Our target is a serine hydrolase domain-containing protein from the grasses (Poaceae): MGSLAGGVGARRPRFLCLHGFRTSGEIMRKQVVGKWPAEVTARLDLVFADAPFPAEGKSDVHGIFEPPYYEWFQFDKGFTEYRNFDKCLAYIEELMIKEGPFDGLMGFSQGSILSGALPGLQEQVS

We start from this nanobody, numbered sequentially along its chain: QVQLVESGGGLVQVGGSLRLSCVVSGSVSSLVIMGWYRQAPGKRREMVADITFNGSTSYAGSVKGRFTISRDNAKKTSYLQMNNVKPEDTGVYYCRLLSLRSYWGQGTQVTVSS

Predicted complex (target, then binder):
């Protein structure tokens, strides 16, 4: 926010944020707000989305962050095939239409795979 | 404040039919995906059916051909028509709205008896 008066209003870059495996939009929001410098987060319009599928197993953050936990897609054994990847992409595209416009995507872990696979502005956080 | 209220649960005989309804109240920016999940005792909550804003549907394999999901966007309501019910359909049925966040109803019990 260089020398502009008025600060961080409606003109901030807007990012759709895609959380990591078996976490949630709320968990990602807490991680970003809690760990990133305030001057960075104040300059962005960050929108946190829940992934479409409830977690099918244990979450590494259980006992640290509150459920519910969600997944963007599932693996088959040996990484030979993803389950639900096409539904996941369709959901994200629809979200970008209905909740947009967005200037880009931001992803943690599993979410960063999605932000790398979609055209447009991308920012990967790991 | 978003609330999801299920209705229509109860006791149904094997082979019978039941219709569940879910009304969304409060302000949401979008009604992207509406869905139904179920949970039997000791099991994970599992997807039963969902429907996108443009009417595209998906079903769990165990209910395909027997259950039908639909939605009325003007009434902010989803419906689950359950036909030819089986004992394994017994459980608590939860309505879901996925809008940016996932919103869940309180659940309605469905019990299939012989």
């Amino acid at each position: 926010m260089g020398s502009l008066a008025g600060g961080v209003g409606a003109r901030r870059p807007r990012f759709l944020c895609l959380h990591g495996f078996r976490t949630s939009g709320e968990i990602m929001r807490k991680q970003v707000v809690g760990k990133w410098p305030a001057e960075v987060t104040a300059r962005l319009d960050l929108v946190f989305a829940d992934a479409p599928f409830p977690a099918e197993g244990k979450s590494d953050v259980h006992g640290i962050f509150e459920p519910p936990y969600y997944e963007w897609f599932q693996f088959d054994k040996g990484f030979t095939e993803y389950r639900n990847f096409d539904k996941c992409l369709a959901y994200i595209e629809e979200l970008m239409i209905k909740e947009g416009p967005f200037d880009g995507l931001m992803g943690f872990s599993q979410g960063s795979i999605l932000s790398g696979a979609l055209p447009g502005l991308q920012e990967q956080v790991s | 404040q978003v609330q999801l209220v299920e209705s229509g649960g109860g006791l149904v005989q094997v082979g019978g039919s039941l219709r569940l309804s879910c009304v969304v109240s409060g302000s949401v920016s979008s009604l992207v995906i509406m869905g139904w999940y179920r949970q039997a005792p000791g099991k994970r909550r599992e997807m039963v059916a969902d429907i996108t804003f443009n009417g595209s549907t998906s079903y769990a394999g165990s209910v395909k051909g027997r259950f039908t999901i639909s939605r009325d966007n003007a009434k902010k309501t989803s419906y689950l028509q359950m036909n030819n019910v089986k004992p394994e359909d017994t459980g608590v049925y939860y309505c879901r709205l996925l809008s940016l966040r996932s919103y869940w109803g309180q659940g309605t019990q469905v019990t299939v008896s012989s």

Every verdict on binding here is computed from a predicted structure; nothing is measured.

## Round 1: V32→L

We begin in CDR1 with V32→L, which is predicted to strengthen binding. Valine rests against Y91 and E94 on a target helix. Leucine keeps Y91 and trades E94 for L95 and K98, while the binder's I33 slips off Y91. The extra carbon probably lets it cover more of the helix's nonpolar surface. This design becomes our reference, the one to beat.

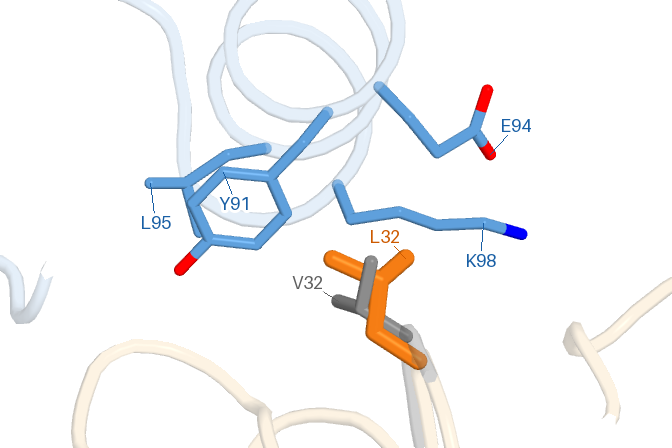
V32→L, with the old side chain in gray, the new in orange, and target residues Y91, E94, L95 and K98 in blue. Each close-up shows one of several predicted models, with close polar atoms joined by dashes; some don't hold up in repeat predictions, and the text doesn't count them.

## Round 2: F53→R/L98→Y

Next comes F53→R/L98→Y, in CDR2 and CDR3, and the modelled interface deteriorates sharply. Phenylalanine lies against the target's E94 and K98; arginine forms a salt bridge with E94 but brings its positive charge near K98. Tyrosine abandons leucine's contact with target Y91 for A51 and the D50 backbone, and the binder's L32 and S99 lose Y91 too. Either mutation could be responsible, and we keep neither.

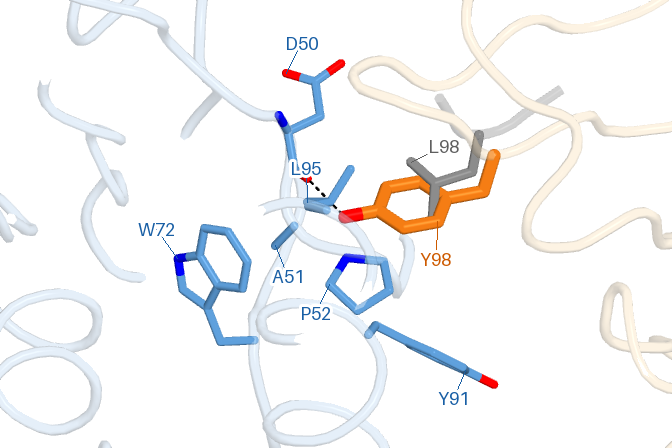
L98→Y among target residues D50, A51, P52 and Y91.

## Round 3: S99→V

S99→V, in CDR3, is predicted to weaken binding. Both residues hydrogen-bond to the target's Y91 through their backbone, but farther along the loop, S102 loses its hydrogen bond to target Y70. Perhaps the branched valine restricts the loop's shape. Serine stays.

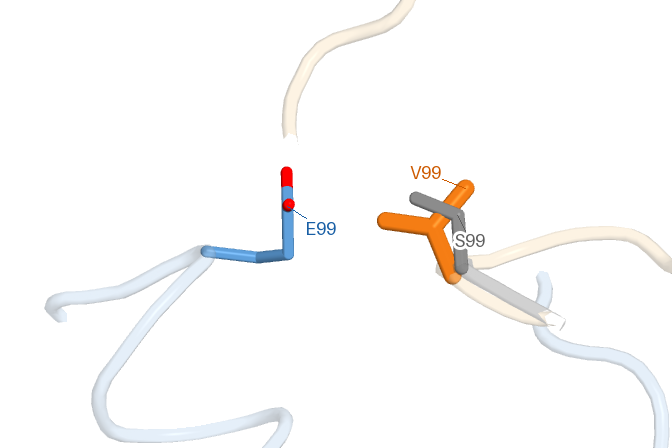
S99→V beside the target's E99.

## Round 4: L32→M/L98→Y

The pair L32→M/L98→Y is expected to reduce affinity greatly. On the target helix, methionine keeps L95 and picks up E94, but lets go of Y91 and K98. Tyrosine again bonds to the target's D50 backbone and leaves Y91, while the binder's S99 and S102 lose their hydrogen bonds to Y91 and Y70. Suspicion falls on the tyrosine, shared with round 2, and the reference stands.

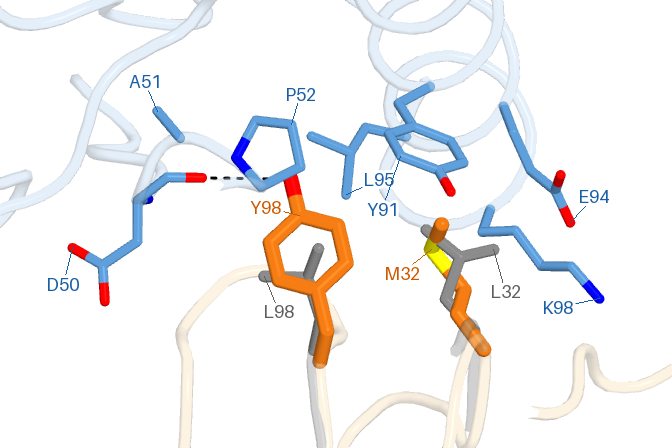
L32→M/L98→Y with target residues D50, P52, Y91, E94 and L95.

## Round 5: L98→Y

By itself, L98→Y is predicted to be very harmful. Here tyrosine preserves leucine's contacts with the target's P52 and Y91, and even adds hydrogen bonds to Y91 and the D50 backbone, though the binder's S102 again loses its bond to Y70. So more contacts need not mean a better fit. The ring may be too bulky for this spot, which would be enough to account for rounds 2 and 4. We keep leucine.

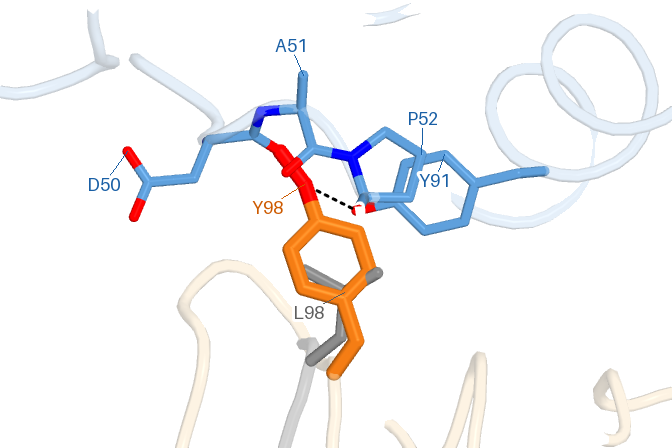
L98→Y next to target residues D50, A51, P52 and Y91.

## Round 6: F53→Y

Back in CDR2, F53→Y is predicted to be harmless, without being helpful. The ring stays against the target's K98 and loses E94, while the binder's I33 regains target Y91. The added hydroxyl finds no hydrogen-bond partner on the target, and we leave the reference alone.

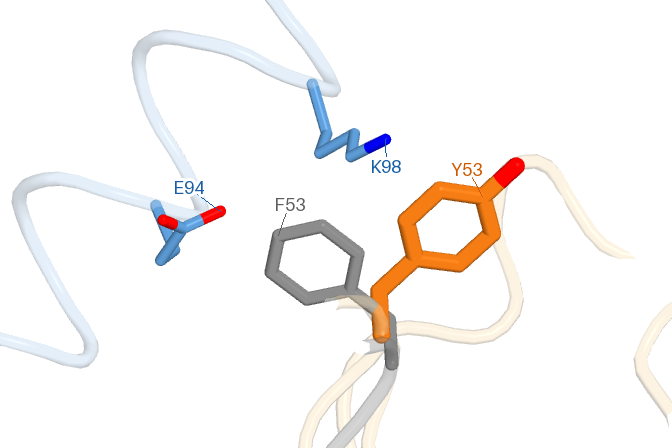
F53→Y alongside the target's E94 and K98.

## Round 7: L32→I/S58→N

With L32→I/S58→N, expected affinity hardly moves. Isoleucine covers the target's Y91 and L95 as leucine does, exchanging K98 for E94. In CDR2, asparagine hydrogen-bonds to target K87, which serine only grazes. Both mutations may be neutral, or their effects may cancel. Neither is carried forward.

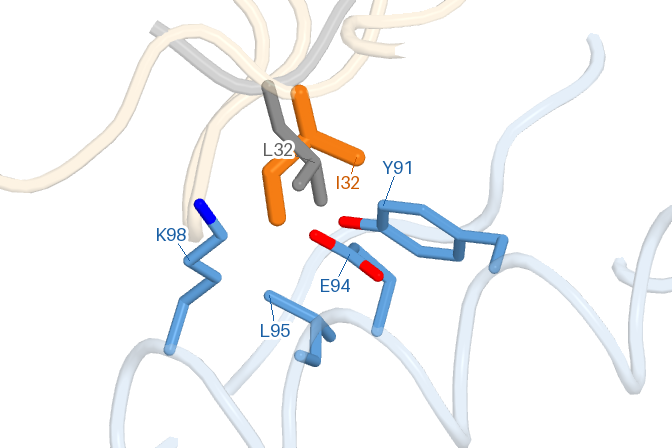
L32→I against target residues Y91, E94, L95 and K98.

## Round 8: F53→W

Now take F53→W, which is predicted to stabilize the complex. Where phenylalanine meets the target's E94 and K98, tryptophan spreads over A90, Y91 and E94 and hydrogen-bonds to E94. Its indole offers a broad nonpolar face together with an NH donor, which plausibly suits a helix carrying nonpolar and acidic groups side by side. W53 joins L32 in the reference.

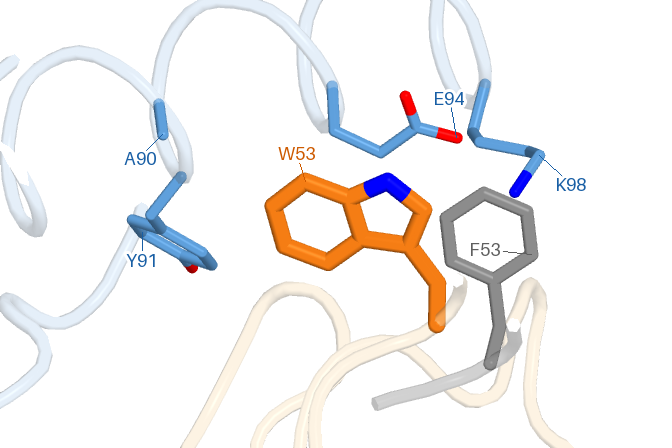
F53→W with target residues A90, Y91, E94 and K98.

## Round 9: S102→T

S102→T, in CDR3, is expected to reduce affinity. Threonine retains the backbone hydrogen bond to the target's D50 and still touches Y70, but loses serine's packing against D50 and its hydrogen bond to Y70. The binder's L100 and R101 also come away from target F48. The extra methyl group seems to disturb a close fit, so we keep serine.

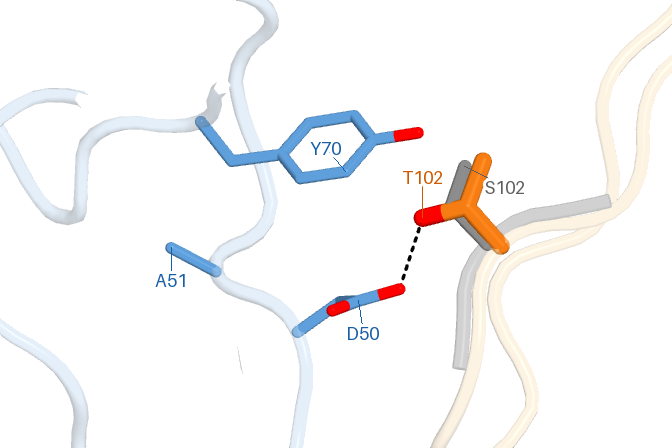
S102→T near the target's D50, A51 and Y70.

## Round 10: L32→A

When we make L32→A, the modelled interface deteriorates badly. Alanine still touches the target's Y91 but cannot reach L95 or K98, and the binder's W53 loses A90 and Y91. That suggests leucine both covers the helix and helps seat the tryptophan. It stays in the reference.

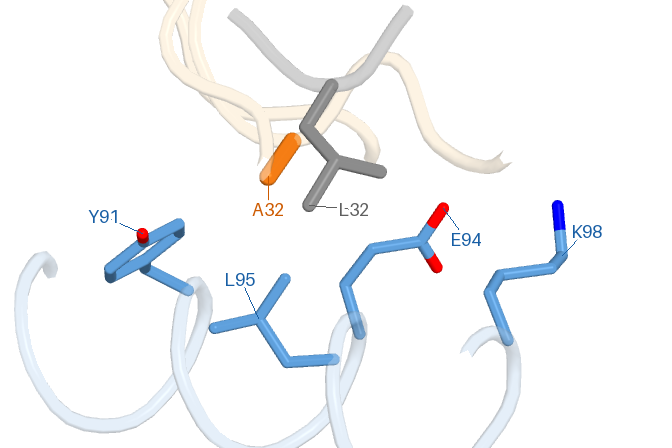
L32→A facing target residues Y91, E94, L95 and K98.

## Round 11: R101→A

R101→A, in CDR3, is predicted to leave binding about the same. Arginine looks busy: it lies against the target's G25, E26 and D50, forms a salt bridge with E26 and hydrogen-bonds to the F48 backbone. Alanine merely brushes D50. Arginine also sits near the target's R29, so repulsion and the cost of shedding water may offset its gains. The reference is unchanged.

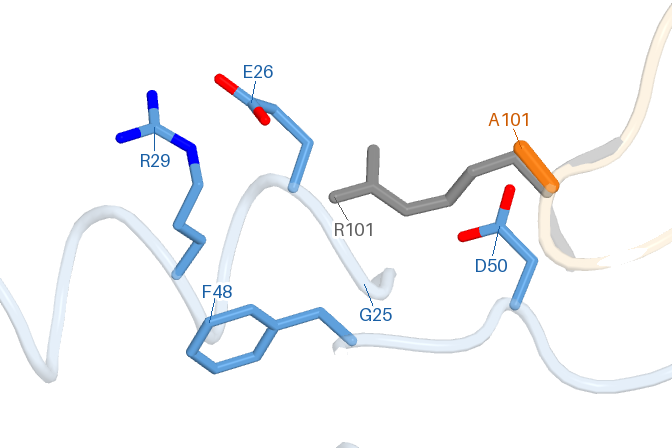
R101→A with target residues G25, E26, R29, F48 and D50.

## Round 12: S99→V

We revisit S99→V, now with W53 present, and it is predicted to destabilize the complex. The backbone bond to target Y91 survives, but the neighbors shift: L100 trades the target's F48 and A49 for E99, and R101 loses its salt bridge to E26. The details differ from round 3, yet both suggest that valine distorts the loop. We drop it.

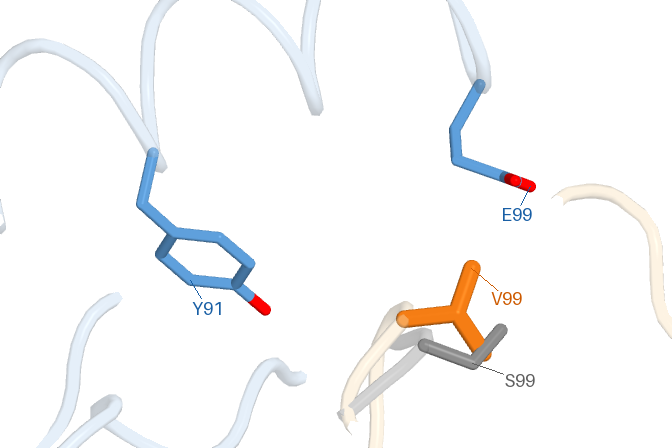
S99→V near target residues Y91 and E99.

## Round 13: R96→M

At the start of CDR3, R96→M is predicted to weaken binding substantially. Arginine donates a hydrogen bond to the backbone of P52 in a target loop. Methionine's side chain has no donor and finds no lasting contact, and the binder's R101 loosens from target F48 and D50. R96 looks like an anchor for CDR3, and we retain it.

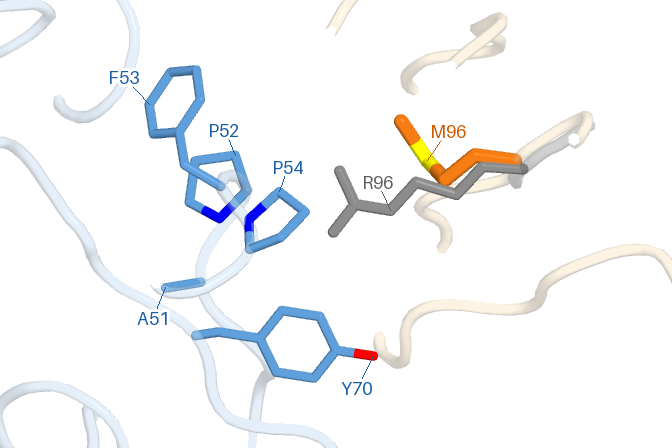
R96→M beside the target's A51, P52, F53, P54 and Y70.

## Round 14: L98→V/L100→F

The CDR3 pair L98→V/L100→F is predicted to destabilize the complex severely. In the reference, L98 sits against the target's P52 and Y91, and L100 against V47, F48, A49 and L95. The mutant cannot be placed reliably on the target, so we have no new contacts to read. Valine may leave a gap, or phenylalanine may crowd its neighbors. We discard both.

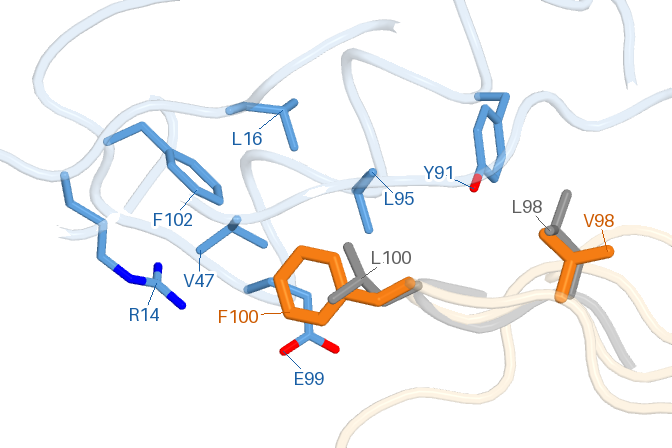
L98→V/L100→F with target residues V47, Y91, L95 and E99.

## Round 15: R101→K

R101→K is expected to make little difference to affinity. Lysine keeps the positive charge, yet gives up the salt bridge to the target's E26 and the bond to the F48 backbone, and only skims D50. As with alanine, arginine's contacts appear dispensable. With nothing gained, R101 remains.

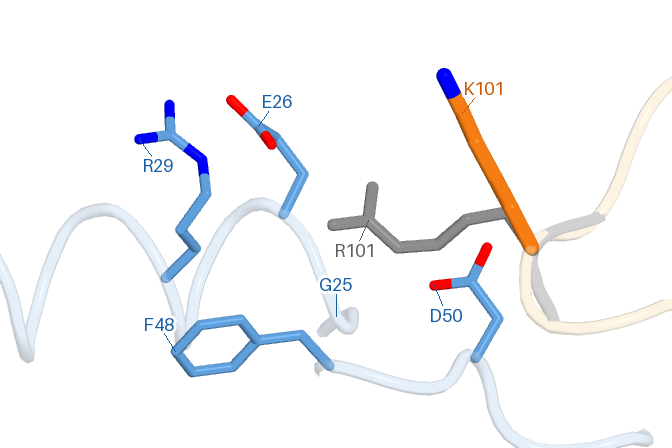
R101→K among target residues G25, E26, R29, F48 and D50.

## Round 16: S99→G/L100→T

With S99→G/L100→T, the modelled interface improves. Glycine maintains the backbone bond to target Y91. Threonine gives up the target's V47, F48 and L95, keeps A49 and the backbone pairing with D50, and adds its own backbone bond to Y91. The binder's L32 also gains target E94. Smaller side chains may let the main chain settle closer, though we cannot credit either mutation alone. Both enter the reference.

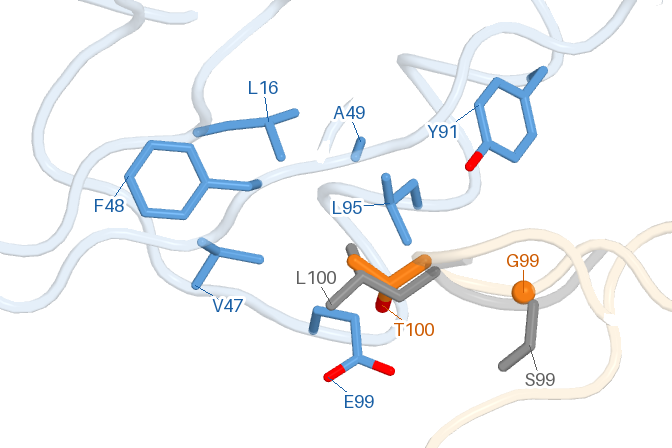
S99→G/L100→T with target residues V47, F48, A49, Y91 and L95.

## Round 17: L32→K

Returning to CDR1, we try L32→K, which is expected to reduce affinity drastically. Leucine lies across the target's Y91, E94 and L95, whereas the lysine variant yields no trustworthy arrangement of the complex. A likely reason is the cost of burying a charge against Y91 and L95, even with a glutamate nearby. Leucine stays.

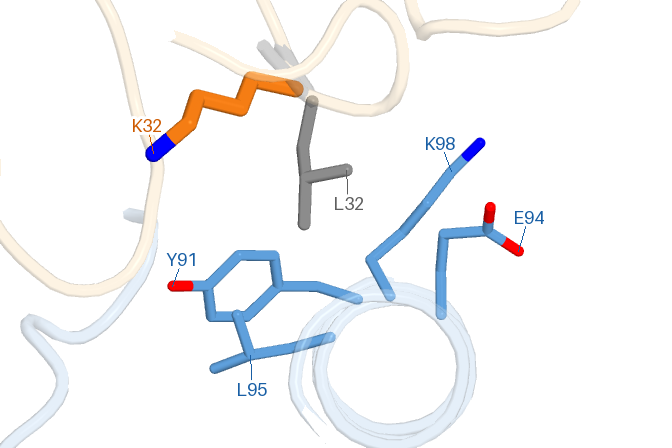
L32→K, laid onto the earlier design's pose, with target residues Y91, E94, L95 and K98.

## Round 18: G99→H/R101→K

G99→H/R101→K is predicted to be very harmful. Histidine keeps the backbone bond to target Y91 and adds a hydrogen bond to target E99, but the binder's S30 loses its own bond to E99, T100 loses Y91 and L32 loses E94. Lysine again scarcely reaches target D50. Since R101→K is about neutral in round 15, histidine's bulk is the likelier cause, although the loop has changed since then. We keep neither.

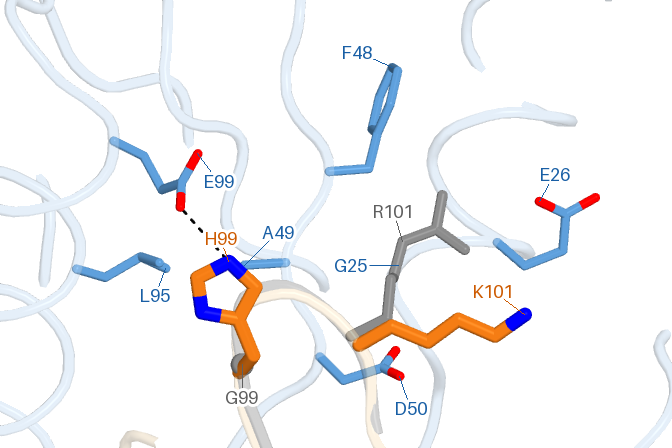
G99→H/R101→K with target residues E26, F48, D50, L95 and E99.

## Round 19: W53→F/T100→L

W53→F/T100→L restores two starting residues and is predicted to weaken binding greatly. Phenylalanine loses tryptophan's contacts with the target's A90 and Y91 and its hydrogen bond to E94, making only glancing contact with E94 and K98. Leucine recovers target V47, F48 and L95 but forfeits the backbone bond to Y91. Round 8 suggests that losing tryptophan contributes; leucine's share is unresolved. The reference holds.

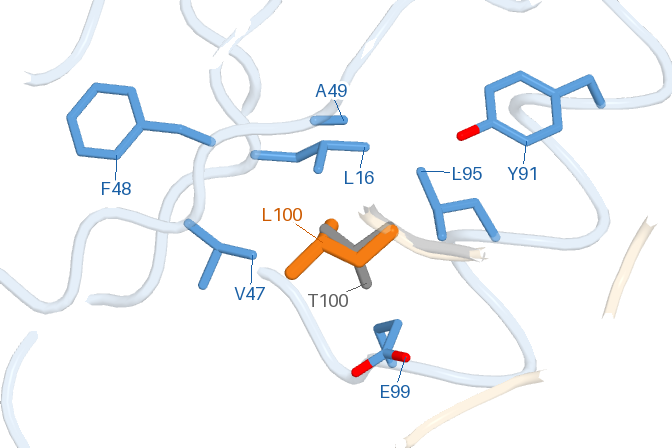
T100→L among target residues V47, F48, A49, Y91 and L95.

## What this target wants

Our best design carries V32→L/F53→W/S99→G/L100→T and is predicted to bind far more strongly than the starting nanobody, with a confidently modelled interface: QVQLVESGGGLVQVGGSLRLSCVVSGSVSSLLIMGWYRQAPGKRREMVADITWNGSTSYAGSVKGRFTISRDNAKKTSYLQMNNVKPEDTGVYYCRLLGTRSYWGQGTQVTVSS

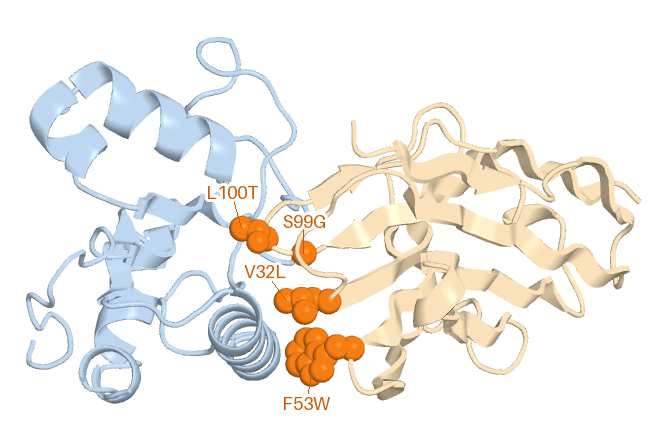
The whole final complex, with the target in pale blue, the binder in pale orange and the mutated side chains as orange spheres.

The predictions favor a binder that grips both the target's helix around Y91 and its stretch from A49 to P54. Against the helix, they favor a medium-sized aliphatic residue at binder position 32, leucine or possibly isoleucine, and tryptophan at 53 for its broad face and its hydrogen bond to E94.

In CDR3, they favor arginine at 96 to bond with the target's backbone, leucine at 98 between target P52 and Y91, and serine at 102 beside target D50 and Y70. The compact pair G99 and T100 works largely through main-chain hydrogen bonds. Position 101, despite its contacts, tolerates alanine or lysine. The binder's S29, S30, Y37 and W104 also touch the target, but their importance is untested.

The predictions disfavor alanine or lysine at 32, methionine at 96, tyrosine at 98, valine and probably histidine at 99, and threonine at 102. Overall, they favor covering the helix with well-fitted hydrophobic side chains while leaving CDR3 room to lay its backbone against the target.